Engineering a minibinder against a Streptomyces thioredoxin-like protein

The target was a thioredoxin-like fold domain-containing protein from Streptomyces.

Target sequence: MIPANTTGPGGVIVRYGDEDATHVLSVYADPRCPYCKRMELDLGAVMEQAADEGRFAVDHHFGTFLDASAGGSGSLEAVAALGAAVDVGQKPFMHYLRALYAEQPSEDQDSFSDRNYLLRLADEVEALQSGDFRQNVLEGKYLPWAAQVSLAFENSGIRSTPTVLFDRTPIAVINALGYAVTPEAFLAEATPL

Starting binder sequence: MIKVNVEGKEFEVPGSKAPIYVYFEYYDDDDNLVVVVIHLYYDEDEDKNKYDVSVGRRKRRER

In silico complex, binder last:
């Protein structure tokens, strides 16, 4: 089953923004990566606002490679839950993504593998409180889809997170101190040539 | 390029002043998927990249 608001072959890319956007910001991230957390918490709202203004669509490519090295299945389970969220809507997806990163476990804890934990993090996202979201998370409805997302990430040629491309050109999102770049610096790079 | 040796295999990683996670995959002699994850970061005092390595294994999945 493929969630709504996905794009690309097999529906493995989660889009925020217009289906027909002329520019695309491609974000490669793993839900358990601490630098992906820092990027999302500081720049996620900036990306959301830029997409709302029509500057670009944001295509999210999720990897789960930290499950293998840190143990468990938390990245995969988080991607499946994000699929359930984007099936409801693009805004619920963005808000849920930010909520997951805000409560990202330490690298040695596999808390995202607990579906009740994932559901509790959705409590703040009002659009996810009705309909099938809760049941879809509890049943793992989008786990087969999340496995395809993970495989597509492996086949992408991208080997590091976070990686952000504006129209296929890499842009900097984490500075040398390990913090997100400023919104102004990010937007200056996310501009057509 | 930084050379990283893990279990007799050599991986090359571009240097970076920003910290990142880099990964590689291969199948070992027992047909397990081996995932090598490199936490690459920059040590300003030594003016060079450093890294930590984690390795995970799982059985090959059917297509």
């Amino acid at each position: 089953m493929i969630p709504a608001n996905t794009t690309g072959p097999g529906g493995v890319i989660v889009r925020y923004g217009d289906e027909d956007a002329t520019h695309v910001l491609s974000v490669y991230a793993d839900p358990r990566c601490p630098y992906c957390k820092r990027m999302e918490l500081d720049l996620g709202a900036v990306m959301e606002q830029a997409a709302d203004e029509g500057r670009f669509a944001v295509d999210h490519h999720f990897g789960t490679f930290l499950d293998a090295s840190a143990g468990g299945s938390g990245s995969l389970e988080a991607v499946a839950a994000l699929g359930a969220a984007v099936d409801v809507g693009q805004k619920p997806f963005m808000h849920y993504l930010r909520a997951l990163y805000a409560e990202q476990p330490s690298e040695d804890q596999d808390s995202f593998s607990d579906r009740n934990y994932l559901l509790r993090l959705a409590d703040e996202v009002e659009a996810l409180q009705s309909g099938d979201f809760r049941q879809n998370v509890l049943e793992g409805k989008y786990l087969p889809w999340a496995a395809q997302v993970s495989l597509a990430f492996e086949n992408s040629g991208i080997r590091s997170t976070p990686t952000v491309l504006f129209d296929r050109t890499p842009i900097a999102v984490i500075n040398a101190l390990g913090y997100a770049v400023t919104p102004e610096a990010f937007l200056a790079e996310a501009t057509p040539l | 390029m930084i050379k990283v040796n893990v279990e007799g295999k050599e991986f090359e990683v571009p240097g970076s002043k920003a910290p990142i996670y880099v990964y590689f995959e291969y199948y070992d002699d027992d047909d397990n998927l081996v995932v090598v994850v490199i936490h690459l970061y920059y040590d300003e005092d030594e003016d060079k990249n450093k890294y930590d390595v984690s390795v995970g294994r799982r059985k090959r999945r059917e297509r």

All structures and binding outcomes described here were predicted by computation, and none was measured in an experiment.

In the first round, I20Q+E25Y+V37I+H39Y pushed predicted binding far below that of the starting design. In the starting binder, E25 lay against the like-charged target E154, V37 rested on target F65 and S69, H39 hydrogen-bonded to target Y35, and I20 only grazed the surface. The variant could not be placed reliably on the target, so its contacts offered no explanation. The starting design remained the current lead.

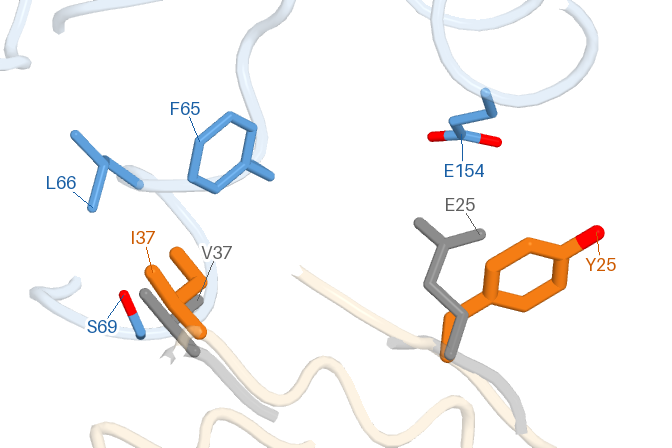
Binder substitutions E25Y and V37I overlaid on the earlier pose near target F65, L66, S69 and E154, with old side chains gray, new ones orange and target residues blue. Only one of the repeated predictions is pictured each time, with dashes for its possible hydrogen bonds; the text goes by what most predictions agree on, which may be fewer bonds.

The second round tested E25S+S54H, and predicted affinity declined steeply from the current lead. Serine removed the negative charge facing target E154, while histidine added bulk where binder S54 had just reached target S69. Again no dependable pose emerged. Removing the charge was evidently not enough in this combination, and both substitutions were dropped.

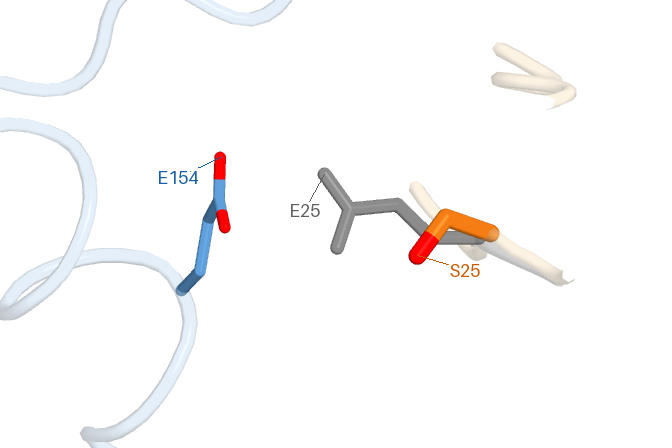
Binder substitution E25S overlaid on the earlier pose beside target E154.

Next came I20Q+V22I+Y23F+E25I, which improved predicted binding. All four positions lay on the binder's third strand. Q20 formed a hydrogen bond with target S160, and I22 extended its contact from target R159 to S160. F23 kept the tyrosine's contacts with target F65, F153 and R159, including the backbone hydrogen bond to R159, and also reached E154. I25 lay against target E154 without the former charge repulsion. A better match of polar and nonpolar groups along the strand probably helped, although no single substitution could be credited. This variant became the current lead.

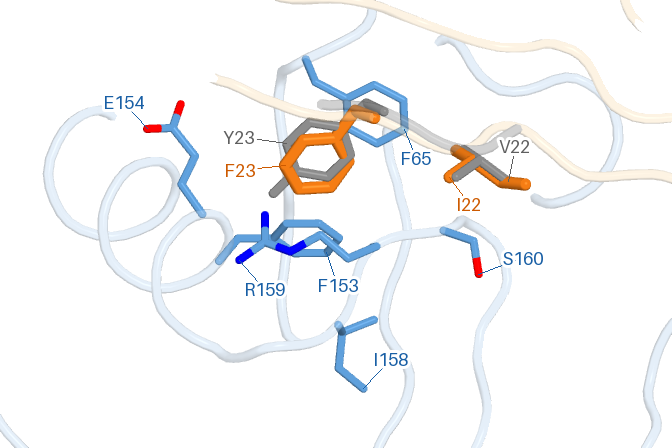
Binder substitutions Y23F and V22I among target F65, F153, E154, I158, R159 and S160.

The Q20E+V37K+E44N+G56R variant of round four looked like a weaker binder than the current lead in the prediction. E20 kept the hydrogen bond to target S160, and N44 lost only a marginal contact with target L177. On the fourth strand, K37 made a salt bridge with target E107 but gave up valine's contact with F65. On the fifth, R56 hydrogen-bonded to the backbone of target A68. Meanwhile, binder Y21 lost target F65, and binder F23 lost target F153. The new polar bonds apparently did not repay the lost hydrophobic packing, and the variant was set aside.

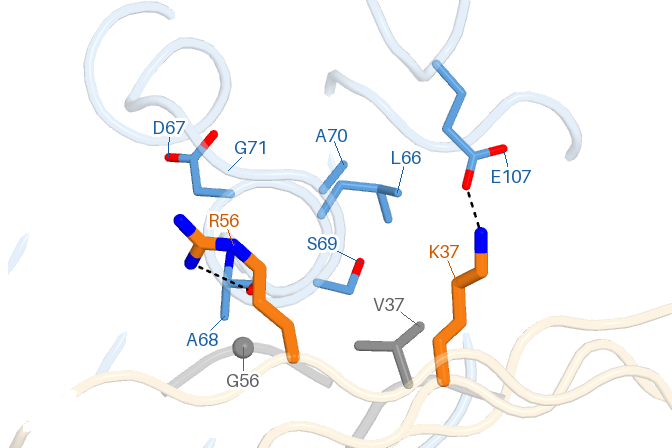
Binder substitutions V37K and G56R near target L66, A68, S69 and E107.

In round five, F23L+V35I+G56S produced predicted binding about equivalent to that of the current lead. L23 still lay against target F65 and F153 and kept the backbone pairing with R159. I35 met target A68 as valine had, and S56, like glycine, scarcely reached it. This suggested that position 23 could accept a hydrophobic side chain without a ring. The current lead was retained.

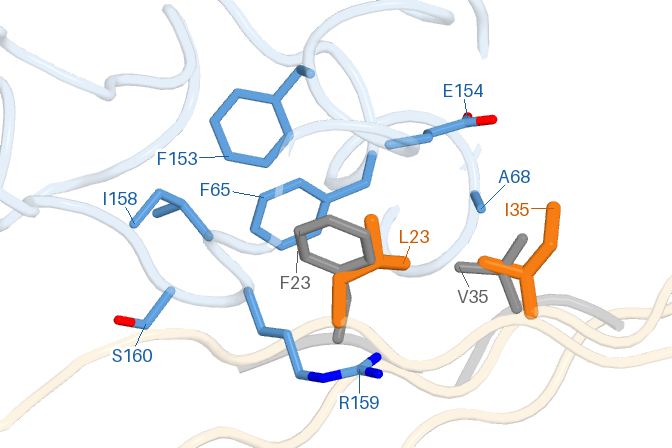
Binder substitutions F23L and V35I near target F65, A68, F153 and R159.

With P19Q+Y21L+V35T in round six, the modelled interaction suffered greatly. Binder Y21 had spanned target P34, Y35, F65 and L66 and hydrogen-bonded to E107. Leucine reached target C33 and kept Y35, L66 and the backbone bond to T161, but lost P34, F65 and E107. In the preceding loop, Q19 made hydrogen bonds to target Y35, N175 and A176 but gave up proline's contact with I174. T35 still met target A68. Losing the broad tyrosine ring was a plausible cause, and none of the three was kept.

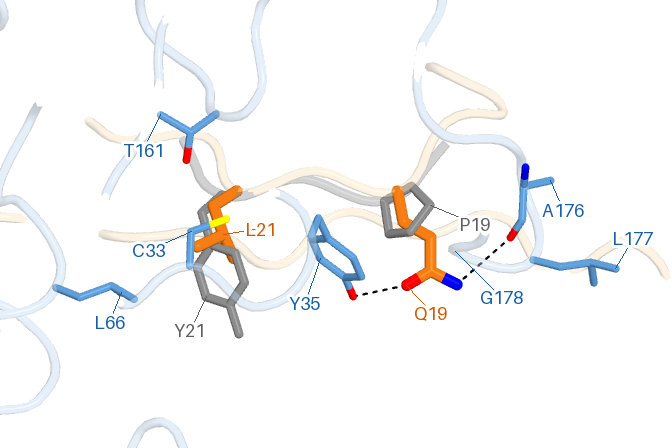
Binder substitutions Y21L and P19Q near target C33, Y35, L66, T161, A176 and G178.

In round seven, G15P+N32L+E62D pushed predicted binding upward. None of these positions, two in loops and one on the fourth strand, touched the target steadily before or after. Elsewhere, however, binder R58 gained a salt bridge with target E154. Proline restricts backbone motion and might have steadied its loop, but the contacts did not show how the improvement arose. All three substitutions passed into the new current lead.

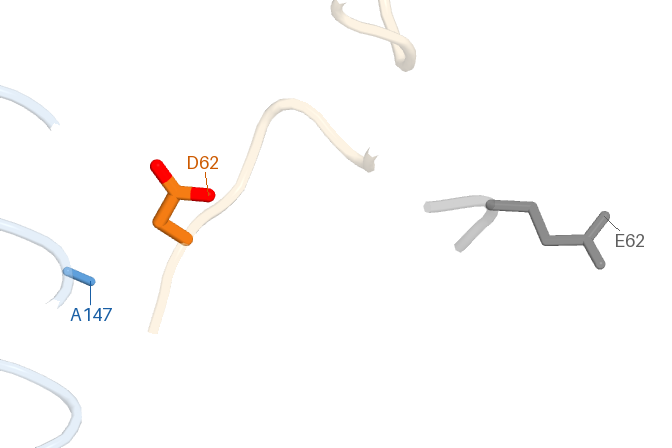
Binder substitution E62D near target A147, with the earlier binder overlaid on the new pose.

Round eight introduced K17S+F23K+G56A+R63E, with a large decline in predicted affinity. K23 preserved the backbone pairing with target R159 and added a hydrogen bond to the backbone of I158. Yet it placed a charged group beside target F65 and F153, where shielding it from water would probably be costly. A56 pressed more closely on target A68, while loop positions 17 and 63 had little or no contact in either form. The current lead stood.

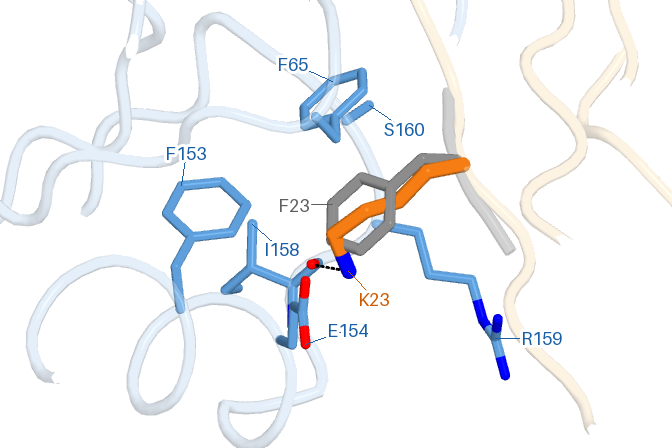
Binder substitution F23K among target F65, F153, E154, I158, R159 and S160.

The ninth round paired F24I+G56L, which greatly worsened predicted binding. Binder F24, on the third strand, had rested on target R159, whereas isoleucine made no lasting contact. L56 pressed on target A68, and the binder shifted, losing contacts from A18, Y21 and I22 to target I174, F65 and R159, respectively. Either the missing ring or the added bulk could have displaced it. Both substitutions were discarded.

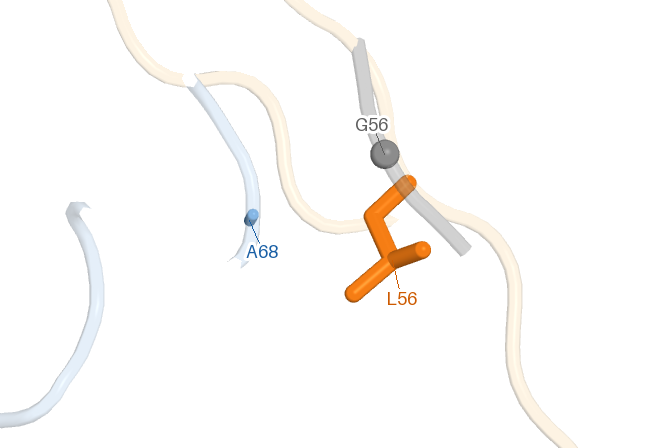
Binder substitution G56L beside target A68.

In round ten, the Y21F+V35A+R58L+D62E variant was predicted to be a much poorer binder than the current lead. Lacking the hydroxyl, F21 could not hydrogen-bond to target E107, and it also exchanged target F65 for C33. The smaller A35 only brushed target A68, L58 forfeited the salt bridge to target E154, and E62 stayed clear of the target. With several interactions lost together, the cost could not be apportioned, and the variant was not pursued.

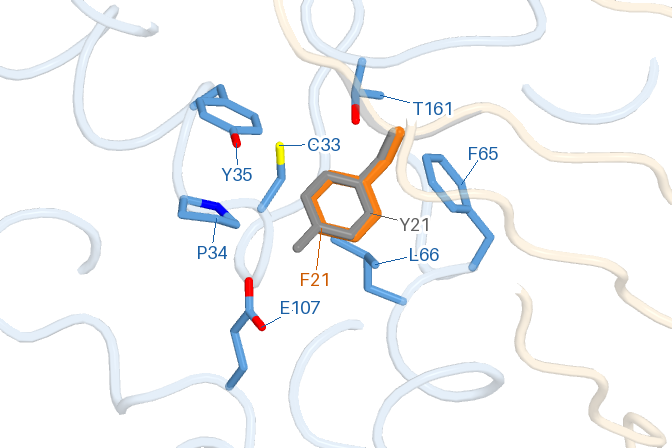
Binder substitution Y21F among target C33, P34, Y35, F65, L66, E107 and T161.

In round eleven, F24Y+D62Y+R63Y gave looser predicted binding than the current lead. Y24 still lay on target R159. At the binder's tail, previously without steady contacts at these positions, Y62 grazed target L76 and Y63 settled on target A147. However, binder I22 lost both target R159 and S160. The peripheral gains seemed a poor exchange for packing along the central strand, and the current lead was unchanged.

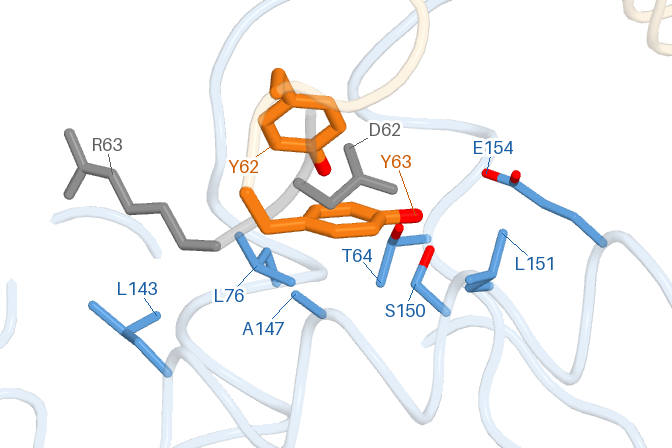
Binder substitutions R63Y and D62Y near target L76, A147, S150, L151 and E154.

The twelfth round brought K17R+R58I+R63E, and the predicted interaction suffered. R17 skimmed target A176 as lysine had, and position 63 still made no steady contact. The clearest change was at binder position 58, where isoleucine abolished the salt bridge to target E154. Binder I22 also lost target S160. As in round ten, the result suggested value in a positive charge facing E154. These substitutions were not carried forward.

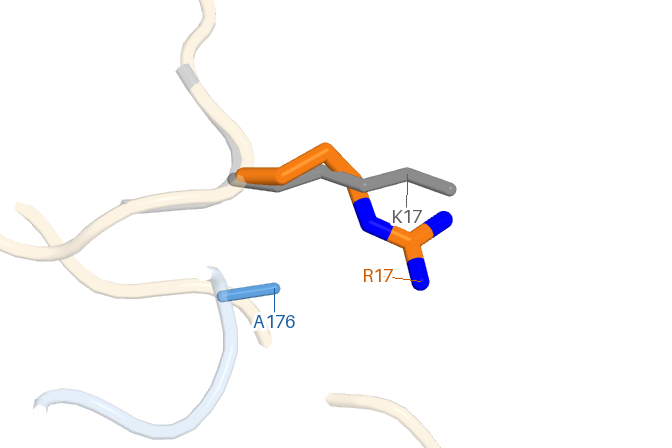
Binder substitution K17R beside target A176.

In round thirteen, Q20E+H39A drove predicted binding sharply downward. E20 lost the hydrogen bond to target S160. On the fourth strand, A39 was too short to reproduce histidine's packing and hydrogen bond with target Y35. Binder Y21 and I22 also lost target F65 and R159, respectively. Since E20 had kept its bond in round four, the missing histidine may have loosened the surrounding interface, though the two effects were not separated. The current lead was kept.

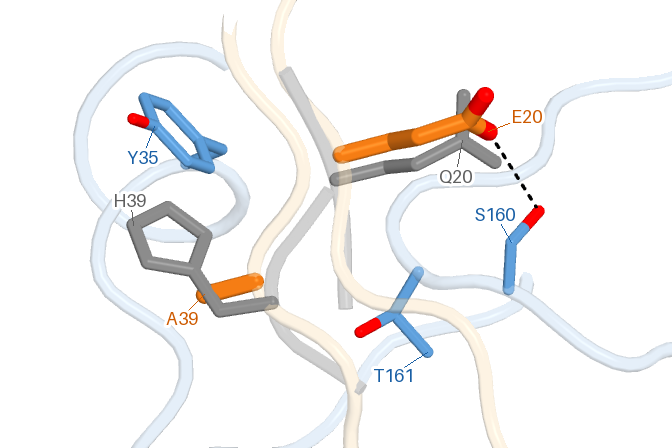
Binder substitutions Q20E and H39A near target Y35, S160 and T161.

For N5K+L33D in round fourteen, predicted affinity improved over the current lead. Position 5, on the first strand, had no steady target contact in either form. On the fourth strand, D33 gave up leucine's faint contact with target E154. Binder F23 gained a further hydrogen bond from its backbone to target R159 but lost target I158, and binder A18 lost target I174. These small changes did not clearly explain the gain. The variant became the current lead.

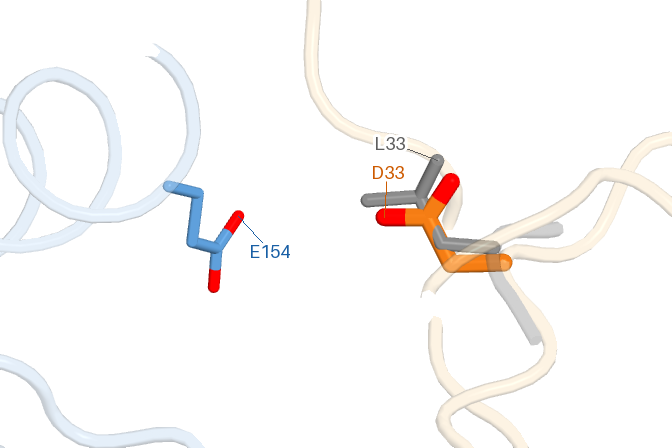
Binder substitution L33D near target E154.

Round fifteen combined Y21A+E44A+R61L+D62W, which severely worsened predicted binding. Alanine removed the binder ring that had covered target P34, Y35, F65 and L66. Leucine could replace neither the hydrogen bond from binder R61 to target S150 nor its salt bridge with E154. Loop residues E44 and D62 had made only glancing contacts. The variant had no trustworthy pose, so the loss of Y21 and R61 was only an inferred cause. It was dropped.

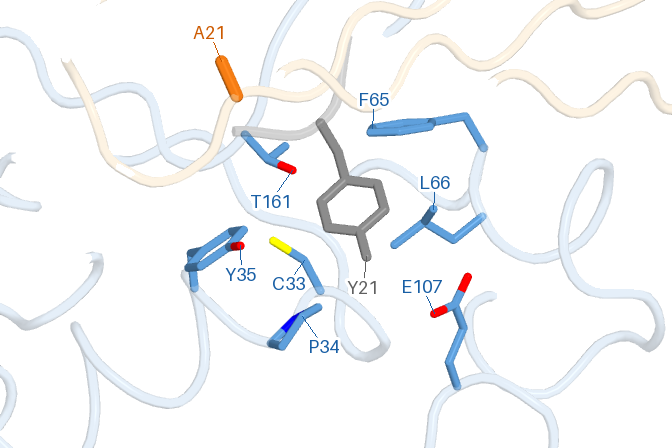
Binder substitution Y21A overlaid on the earlier pose near target P34, Y35, F65, L66, E107 and T161.

In round sixteen, the A18Q+I22M+I25P+R58E variant looked far weaker than the current lead in the prediction. Q18 gained a hydrogen bond to the backbone of target I174, but M22 lost target R159, and P25 retained only slight contact with target E154. Binder F24 also lost R159, and F23 lost its additional hydrogen bond there. E58 replaced the salt-bridging arginine with a charge matching that of target E154. This reversal, together with a proline poorly suited to a strand, probably outweighed the new bond. The substitutions were rejected.

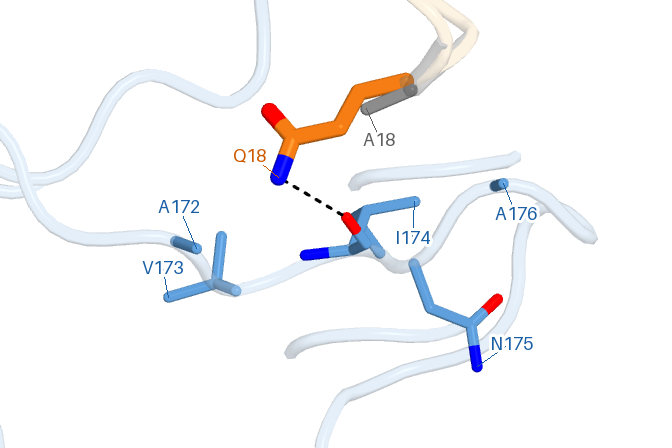
Binder substitution A18Q near target I174, N175 and A176.

The best design was therefore that of round fourteen, carrying N5K+G15P+I20Q+V22I+Y23F+E25I+N32L+L33D+E62D. It was predicted to bind far better than the starting design, with a confidently modelled interface.

Final binder sequence: MIKVKVEGKEFEVPPSKAPQYIFFIYYDDDDLDVVVVIHLYYDEDEDKNKYDVSVGRRKRRDR

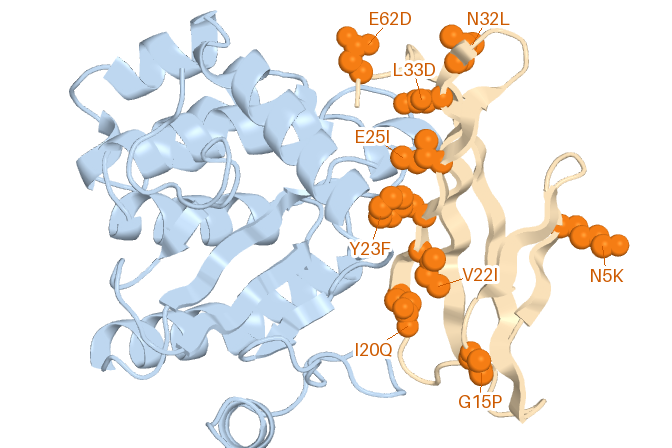
The whole final complex, with the target pale blue, the binder pale orange and side chains that differ from the start as orange spheres.

Overall, the predictions favored a binder strand whose backbone paired with target T161 and R159 through positions 21 and 23. They favored tyrosine at binder position 21, covering target P34, Y35, F65 and L66, and a hydrophobic residue at 23, phenylalanine or leucine, against target F65 and F153. The preferred strand also carried Q20 bonded to target S160, I22 and F24 against target R159, and I25 beside target E154. Around it, binder P19 and H39 held target Y35, while V35 and V37 supplied compact nonpolar contacts with target A68, F65 and S69. Arginines at binder positions 58 and 61 complemented the negative charge of target E154.

The predictions disfavored variants that replaced binder Y21 or H39, put lysine at 23 or 37, placed proline in the pairing strand, added bulk at 56, or removed the positive charges facing target E154. Because substitutions were always tested in groups, these preferences remained inferences. Taken together, they favored preserving the strand pairing and its hydrophobic packing over adding new contacts at their expense.